# A helical minibinder against a Chlorobiaceae transcriptional regulator

The starting design is a 92-residue minibinder that lays its first and third helices against a helical face of a transcriptional regulator from Chlorobiaceae.

The target, possibly one domain of the full protein: MLVCCQEILQLDDKDMDDVILRLKKVNGQIQGLIRMVENSDNCEKVIVQFQAAKAALDKTYSLVLDRSLKECMSHNDTENVGRILKLISKH

The starting binder: GSPAEAAIDLLDDIIDLYKKLIKKLEKSDSPKNKKLAKKLKKALKELKKGVEKLEDKLDSGDDDEDDILDDAEDLEADAWYFFYQIVDEANQ

The predicted pose of the binder on its target:
């Protein structure tokens, strides 16, 4: 288990609650997408819903990276700072 | 259409789903389902207000369309989250 993950859980309960809520919202979007595919909805509508869910998940991922970077920097965890910066640059 | 227009059109489809679920819950005669229908009616009013605001912004042309798209996607995420909360409660 990464030290950054533990520090996020221990030091900022509001950040963890925010990430969880965002993921629950993405889950709702995925359930809506599944329904649209099962109902053979218009392909354009399916693509719009798919893009919306993808955008919401990307926003959540960016939040996790930003908060993890802050935690690793505050603990002088140089190795994990480097790992997170690579993920940010690829995003 | 533009991505913002497409996102608003999707919200209109979600509004129709809210209306259909409300009708189904009201036909049930269950006291639980009638309470859930009232919650969903409240959320539908807020959703419609949000969609009207986005449509007004798009029609006026005063706002950045990327900001309108972001707001539409946030509203859409909130709408699906609440919709499936109600579905889950109804199935309990």
């Amino acid at each position: 288990m990464l030290v950054c993950c533990q520090e996020i859980l221990q030091l900022d309960d509001k950040d963890m609650d925010d990430v969880i809520l965002r993921l629950k919202k993405v889950n709702g979007q995925i359930q809506g997408l599944i329904r649209m595919v099962e109902n053979s909805d218009n392909c354009e509508k399916v693509i719009v819903q798919f893009q919306a869910a993808k955008a919401a998940l990307d926003k959540t991922y960016s939040l996790v990276l930003d908060r993890s970077l802050k935690e690793c920097m505050s603990h002088n965890d140089t190795e994990n700072v480097g790992r997170i910066l690579k993920l940010i640059s690829k995003h | 259409g533009s991505p913002a227009e497409a996102a608003i059109d999707l919200l209109d489809d979600i509004i129709d789903l809210y209306k259909k679920l409300i009708k189904k819950l009201e036909k049930s005669d269950s006291p639980k389902n009638k309470k859930l229908a009232k919650k969903l009616k409240k959320a539908l009013k807020e959703l419609k207000k949000g969609v009207e605001k986005l449509e007004d912004k798009l029609d006026s042309g005063d706002d950045d369309e990327d900001d309108i798209l972001d707001d539409a996607e946030d509203l859409e995420a909130d709408a699906w989250y609440f919709f499936y909360q109600i579905v889950d409660e109804a199935n309990q």

On binder helix 1, Leu10 rests against the target's Met36, Val48 and Gln49. On helix 3, Trp80, Tyr81 and Tyr84 cover the target from Leu21 to Gly32, where glycines leave room for rings to approach. Around them, binder Asp13, Asp74 and Asp78 pair with target Lys45, Lys59 and Lys25, respectively.

All structures here are computed, and each effect comes from comparing predicted interfaces, with nothing measured. Every variant is made by replacing binder residues in the best design so far.

## The middle and far end of helix 3

The first replacement is Glu76 to Asp. The glutamate hydrogen-bonds to target Gln29 and Gln49 and also leans on Gln29. As far as binding the target goes, the change is predicted to be highly beneficial. Aspartate keeps the hydrogen bonds without leaning on Gln29, so a shorter, less flexible side chain may simply fit the gap better. Elsewhere, binder Asp70 gains a salt bridge to target Lys59, Leu10 trades target Met36 for Lys45, and Trp80 and Tyr84 lose some packing. Asp76 is carried forward.

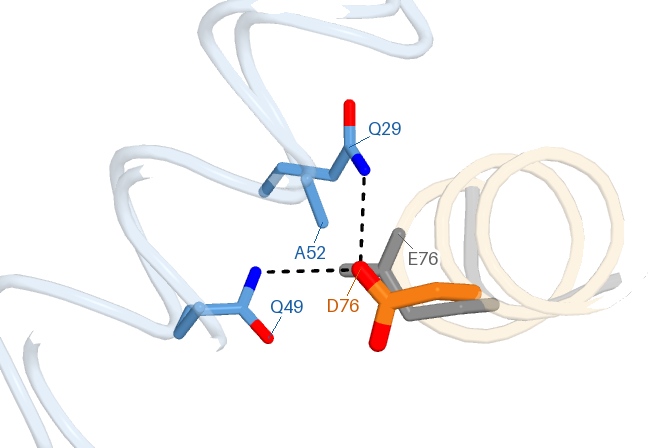
Glu76 to Asp, with the old side chain gray, the new one orange, and target Gln29, Gln49 and Ala52 blue. Dashes in these pictures mark polar contacts in a single prediction; some don't hold up in repeat predictions, and the text doesn't count them.

Tyr84 to Ser removes a ring that lies on target Gly28 and Gln31. The binder bearing it is predicted to stick about as well as the best design so far. Serine only grazes those residues, while binder Asp76 and Trp80 gain packing and Leu10 loses some. The ring seems dispensable, or those shifts make up for it. Tyr84 stays.

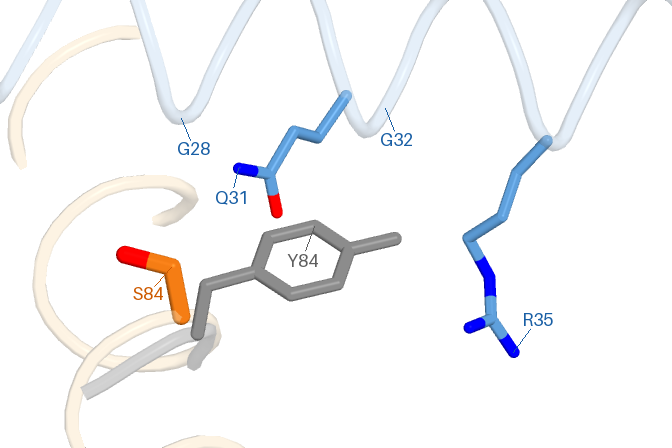
Tyr84 to Ser beside target Gly28, Gln31, Gly32 and Arg35.

## Where helices 1 and 3 meet the target

One variant combines Leu10 to Ala, Asp76 to Ser and Ala77 to Arg. Leu10 touches target Lys45, Val48 and Gln49, Asp76 bonds to the target glutamines, and Ala77 sits against target Gln29. If I had to sum up the prediction in a word, it would be worse, and by a long way. The binder no longer has a reliable placement, so there are no new contacts to read. Lost packing, weakened hydrogen bonding or a crowded arginine could each be responsible.

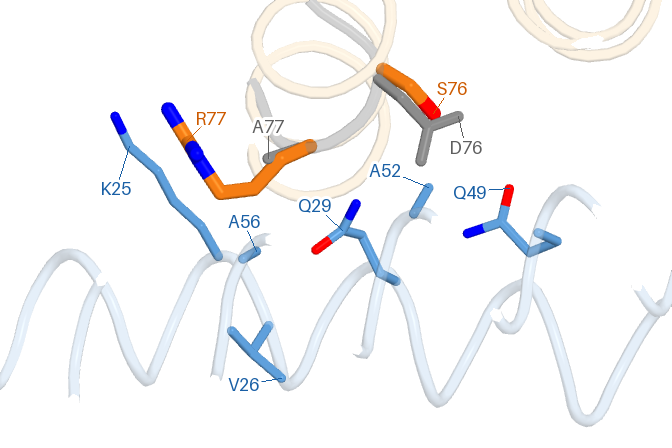
Ala77 to Arg and Asp76 to Ser, laid onto the earlier pose near target Gln29, Gln49 and Ala52.

Leu10 to Trp, alone, changes the side chain lying among target Lys45, Val48 and Gln49. With it, the binder's predicted hold loosens sharply. No convincing bound arrangement emerges, and I suspect the indole is too large for the space that leucine fills.

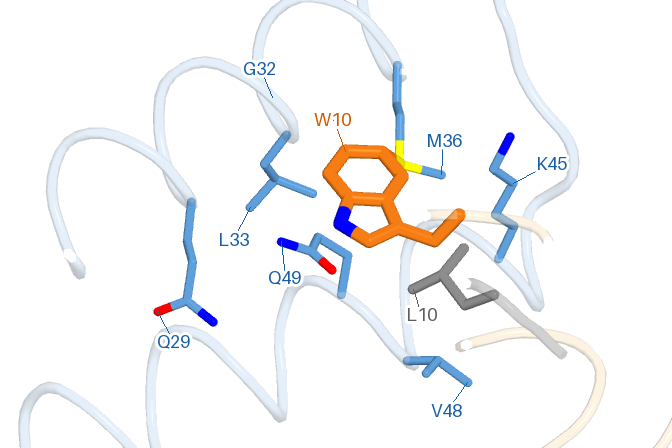
Leu10 to Trp among target Met36, Lys45, Val48 and Gln49.

Asp70 to Ala and Asp74 to Leu replace the partners of target Lys59, while Tyr84 to Arg replaces the ring on target Gly28 and Gln31. For binding, this combination is expected to be strongly detrimental. The docking becomes uncertain. Removing acids and adding a base opposite a lysine-rich surface is plausibly unfavorable, though the individual effects cannot be separated.

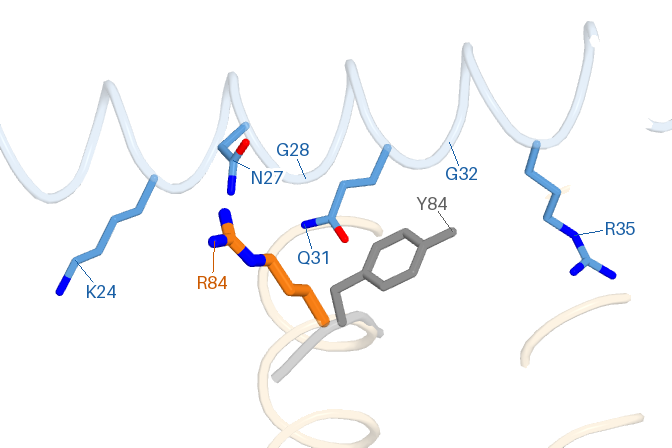
Tyr84 to Arg, laid onto the earlier pose near target Gly28, Gln31 and Arg35.

Leu10 to Phe, Asp74 to Asn and Ala77 to Arg alter contacts with the target's Val48 patch, Lys59 and Gln29, respectively. The binder bearing them is predicted to stick far less well than the best design so far, and its position is unresolved. Asparagine cannot form a salt bridge, and the larger phenylalanine and arginine may both be cramped.

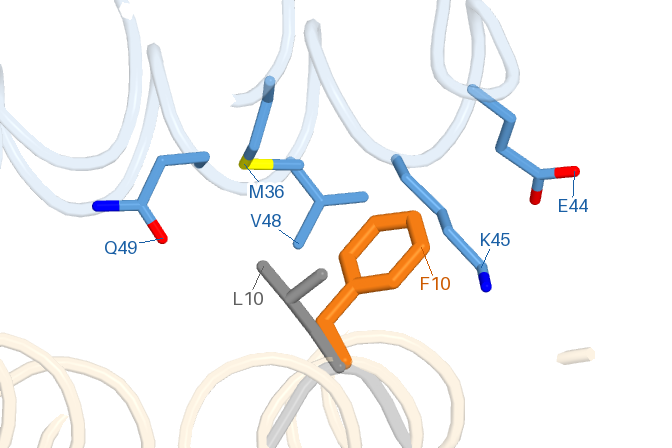
Leu10 to Phe, superposed on the earlier pose by target Met36, Lys45, Val48 and Gln49.

Leu10 to Val comes with Asp13 to Gln and Asp76 to Ile. The old residues cover the target's Val48 patch, pair with its Lys45, and bond to its Gln29 and Gln49. In short, the predicted result is much worse. Without a trustworthy complex I can only reason from chemistry: valine has less reach, glutamine has no charge, and isoleucine offers the target's amides no hydrogen bond.

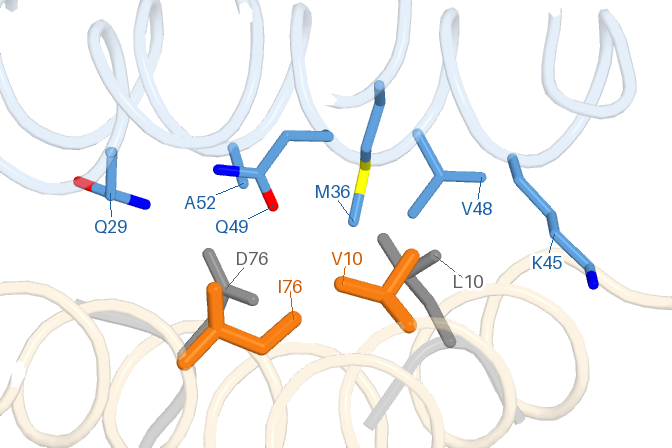
Leu10 to Val and Asp76 to Ile, with target Gln29, Lys45, Val48 and Gln49.

Next come Ala7 to Val, Leu10 to Met and Tyr81 to Arg. Ala7 just brushes target Val48, Leu10 rests on the same patch, and Tyr81 lies across target Leu21, Lys24 and Lys25. With these replacements, the modelled grip weakens greatly and the binder finds no definite seat. Arginine beside the target lysines is a reasonable suspect, but the helix 1 changes may contribute too.

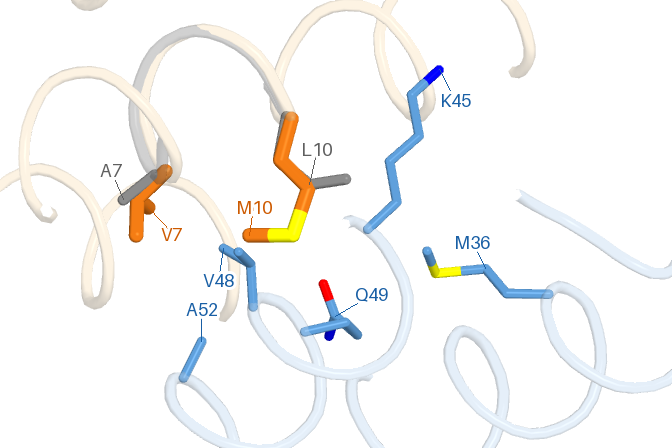
Leu10 to Met and Ala7 to Val, laid onto the earlier pose near target Met36, Val48 and Gln49.

Leu17 to Ala, Asp76 to Trp and Ala90 to Val change a residue resting on target Arg35, the partner of the target glutamines, and a position with no lasting contact. As far as predicted binding goes, the set is very detrimental. No dependable interface remains to inspect. An indole in the small polar site of Asp76 could be disruptive, although this variant does not isolate it.

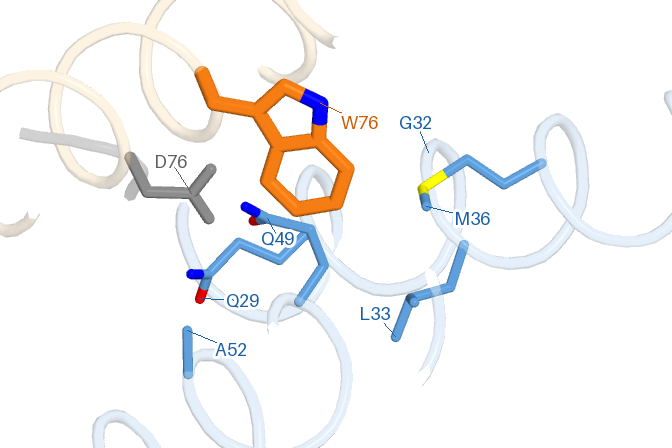
Asp76 to Trp among target Gln29, Leu33, Gln49 and Ala52.

## Along the face of helix 3

Ala77 to Trp, Trp80 to Ser and Tyr81 to Gln redistribute the aromatic bulk. Ala77 meets target Gln29, Trp80 covers target Gly28, Gln29 and Gly32, and Tyr81 covers target Leu21, Lys24 and Lys25. This binder is expected to stick much more weakly than the best design so far, and it cannot be placed with confidence. Probably a ring at position 77 cannot stand in for the broad surfaces removed, and it may also clash.

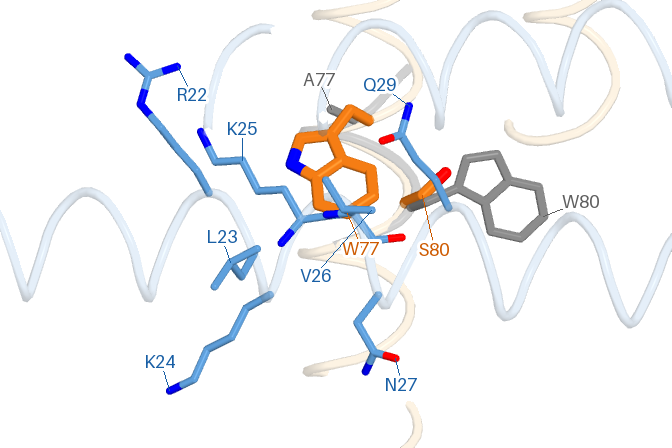
Trp80 to Ser and Ala77 to Trp, superposed on the earlier pose near target Lys25, Val26 and Gln29.

Ala6 to Ile, Glu73 to Leu and Tyr84 to Arg affect a glancing contact with target Val48, packing on target Ala52, and the ring over target Gly28 and Gln31. My summary of this prediction is far worse. The bound geometry is unclear, so nothing distinguishes added bulk at position 6, a different shape at 73, or a positive charge near target Arg35 as the cause.

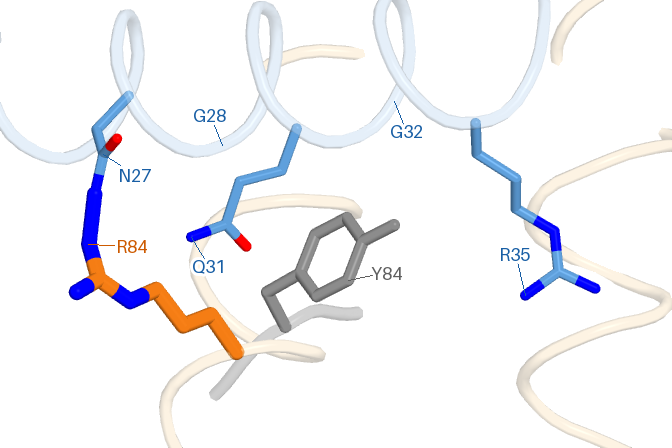
Tyr84 to Arg beside target Gly28, Gln31 and Arg35.

Glu73 to Ser, on its own, shortens the side chain that lies against target Ala52. With it, the computed hold loosens markedly. The binder still docks, but serine only skims target Gln29 and Ala52. The glutamate makes no salt bridge to the target, so its value may lie in the surface that its methylene groups cover.

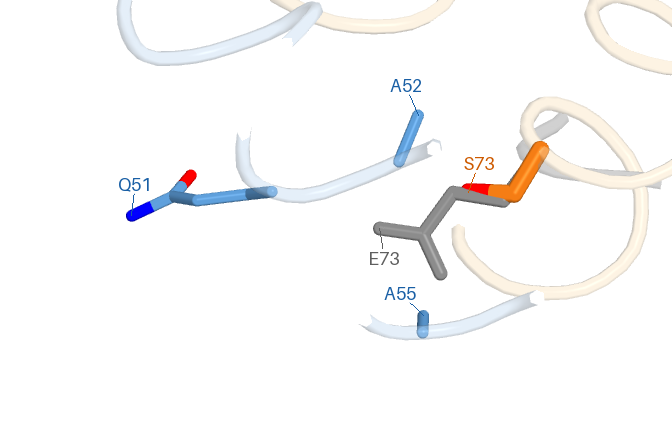
Glu73 to Ser opposite target Gln51, Ala52 and Ala55.

Tyr84 to His puts a different ring over target Gly28 and Gln31. For binding, the replacement is predicted to be detrimental. Histidine keeps that packing and even adds a hydrogen bond to Gln31. Since serine is tolerated here with less contact, the contacts do not explain the loss, and an extra hydrogen bond is evidently no guarantee of improvement.

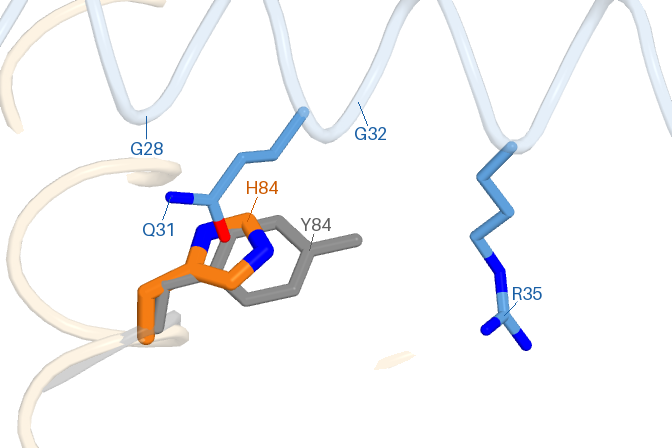
Tyr84 to His, with target Gly28, Gln31, Gly32 and Arg35.

Tyr81 to Ala leaves a methyl group in place of the ring spanning target Leu21, Lys24 and Lys25. The binder bearing it is predicted to stick far worse than the best design so far, with no settled orientation. The tyrosine probably anchors this end by covering the leucine and the hydrocarbon stems of the lysines.

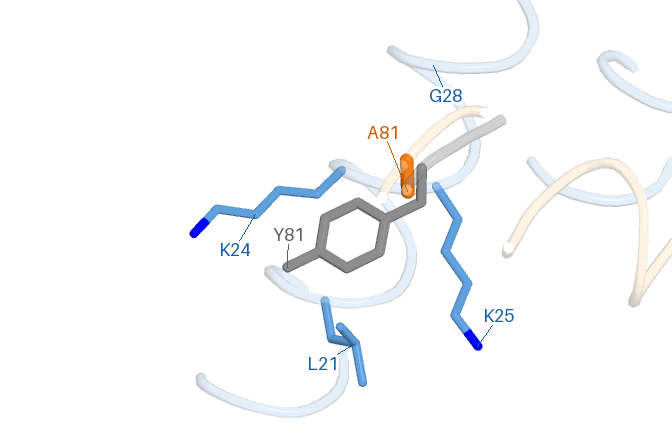
Tyr81 to Ala facing target Leu21, Lys24 and Lys25.

## The flanks and center of the interface

Leu17 to Gln makes the helix 1 residue resting on target Arg35 polar. In a word, the prediction is neutral. Glutamine hydrogen-bonds to the arginine in place of the packing, apparently an even trade, and Leu17 is retained.

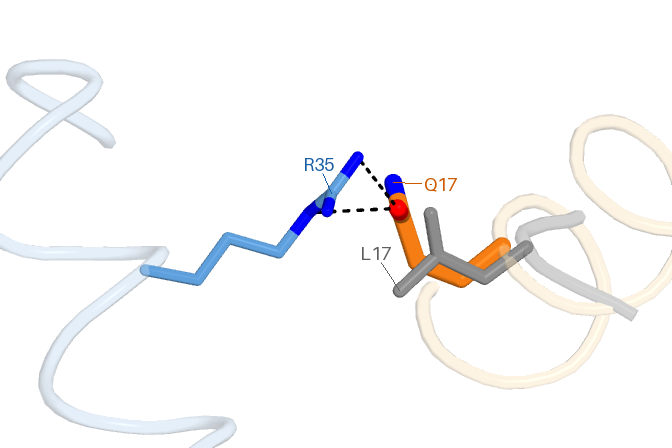
Leu17 to Gln next to target Arg35.

Gly1 to Ser, Asp59 to Glu and Glu73 to Phe arrive together. Binder Gly1, in the terminal loop, and Asp59, on helix 2, make no persistent target contact, while Glu73 touches target Ala52. With these replacements, the predicted hold tightens. Phe73 spreads across target Gln51, Ala52 and Ala55, and Trp80 regains its packing against target Gln49, while Ser1 and Glu59 still make no lasting contact. A flat ring over small alanines is the likeliest explanation and fits the loss seen with Ser73, but no variant tests it alone. All three replacements are carried forward with Asp76.

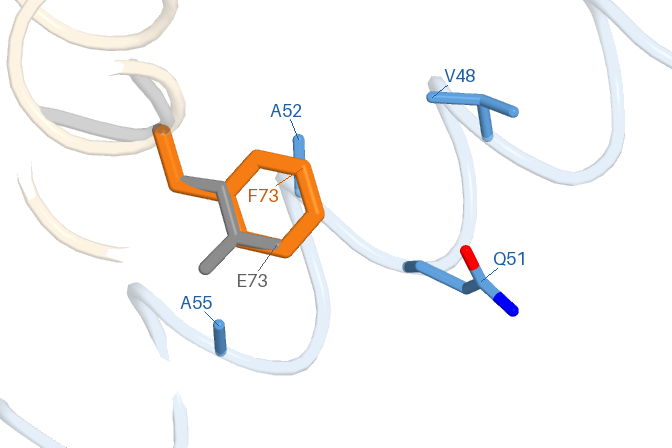
Glu73 to Phe opposite target Val48, Gln51, Ala52 and Ala55.

On that background, Leu17 to Phe again changes the contact with target Arg35. As far as binding goes, it is predicted to be neutral. The ring reaches target Met36 as well as Arg35, and binder Leu10 and Phe83 pick up Met36 and Arg35, respectively. The added contact brings no clear gain, which suggests a permissive site, as the glutamine result does. Leu17 stays.

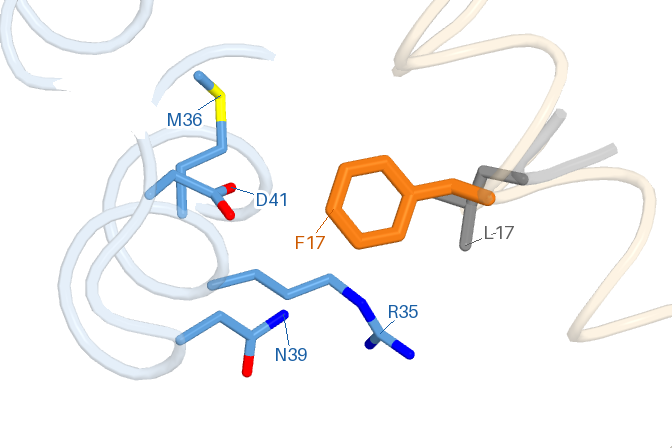
Leu17 to Phe near target Arg35 and Met36.

Ala77 to Lys lengthens and charges the side chain against target Gln29. The binder bearing it is expected to stick far less well than the best design so far, and no clear binding mode survives. Lysine may be too long for the space between the helices, and nearby target Lys25 may repel it. Ala77 is kept.

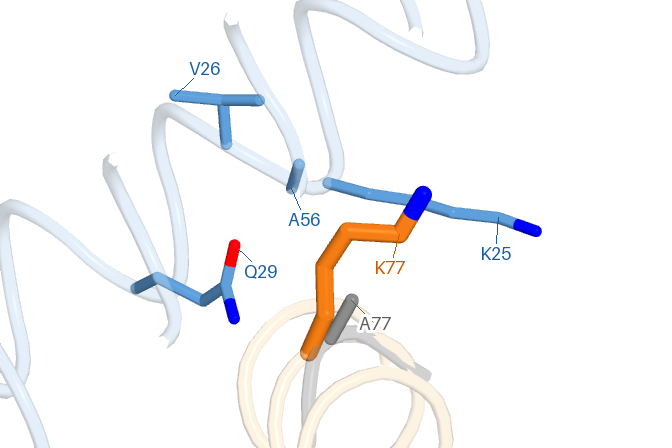
Ala77 to Lys, laid onto the earlier pose among target Lys25, Val26, Gln29 and Ala56.

## The whole interface

The best design overall carries Gly1 to Ser, Asp59 to Glu, Glu73 to Phe and Glu76 to Asp. Its interface is confidently modelled, and it is predicted to bind far better than the starting design.

Its sequence: SSPAEAAIDLLDDIIDLYKKLIKKLEKSDSPKNKKLAKKLKKALKELKKGVEKLEDKLESGDDDEDDILDDAFDLDADAWYFFYQIVDEANQ

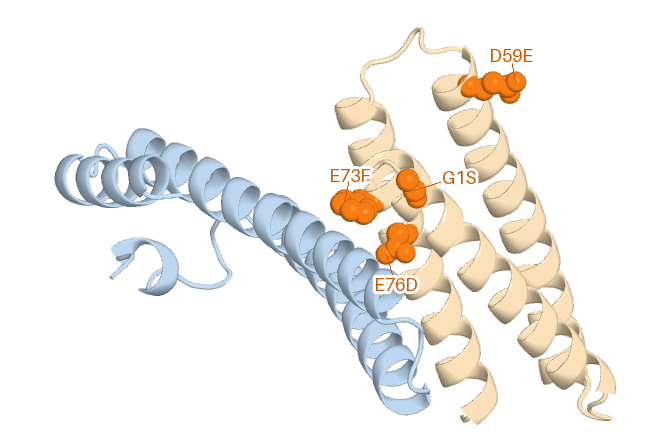
The final complex, with the target pale blue, the binder pale orange, and side chains that differ from the start as orange spheres.

The predictions favor a binder with short side chains at the center of helix 3 and broad rings around them. Asp76 bonds to target Gln29 and Gln49, with a small Ala77 next to it. Phe73 covers the target's alanine patch, Trp80 lies over its glycines, and Tyr81 spans its Leu21, Lys24 and Lys25. Helix 1 adds the medium-sized Leu10 against target Val48 and Gln49, while binder Asp13, Asp70, Asp74 and Asp78 meet the target's lysines. Single replacements show that binder positions 10, 73, 76, 77 and 81 matter; the case for Trp80 and the salt bridges rests on modelled contacts and, for most, on combined changes.

The predictions disfavor tryptophan at binder position 10, lysine at 77, and very short side chains at 73 or 81. Every variant that adds a basic residue also fares poorly, though mostly alongside other changes. There is more freedom at position 17, which accepts glutamine or phenylalanine, and some at 84, which accepts serine but does worse with histidine.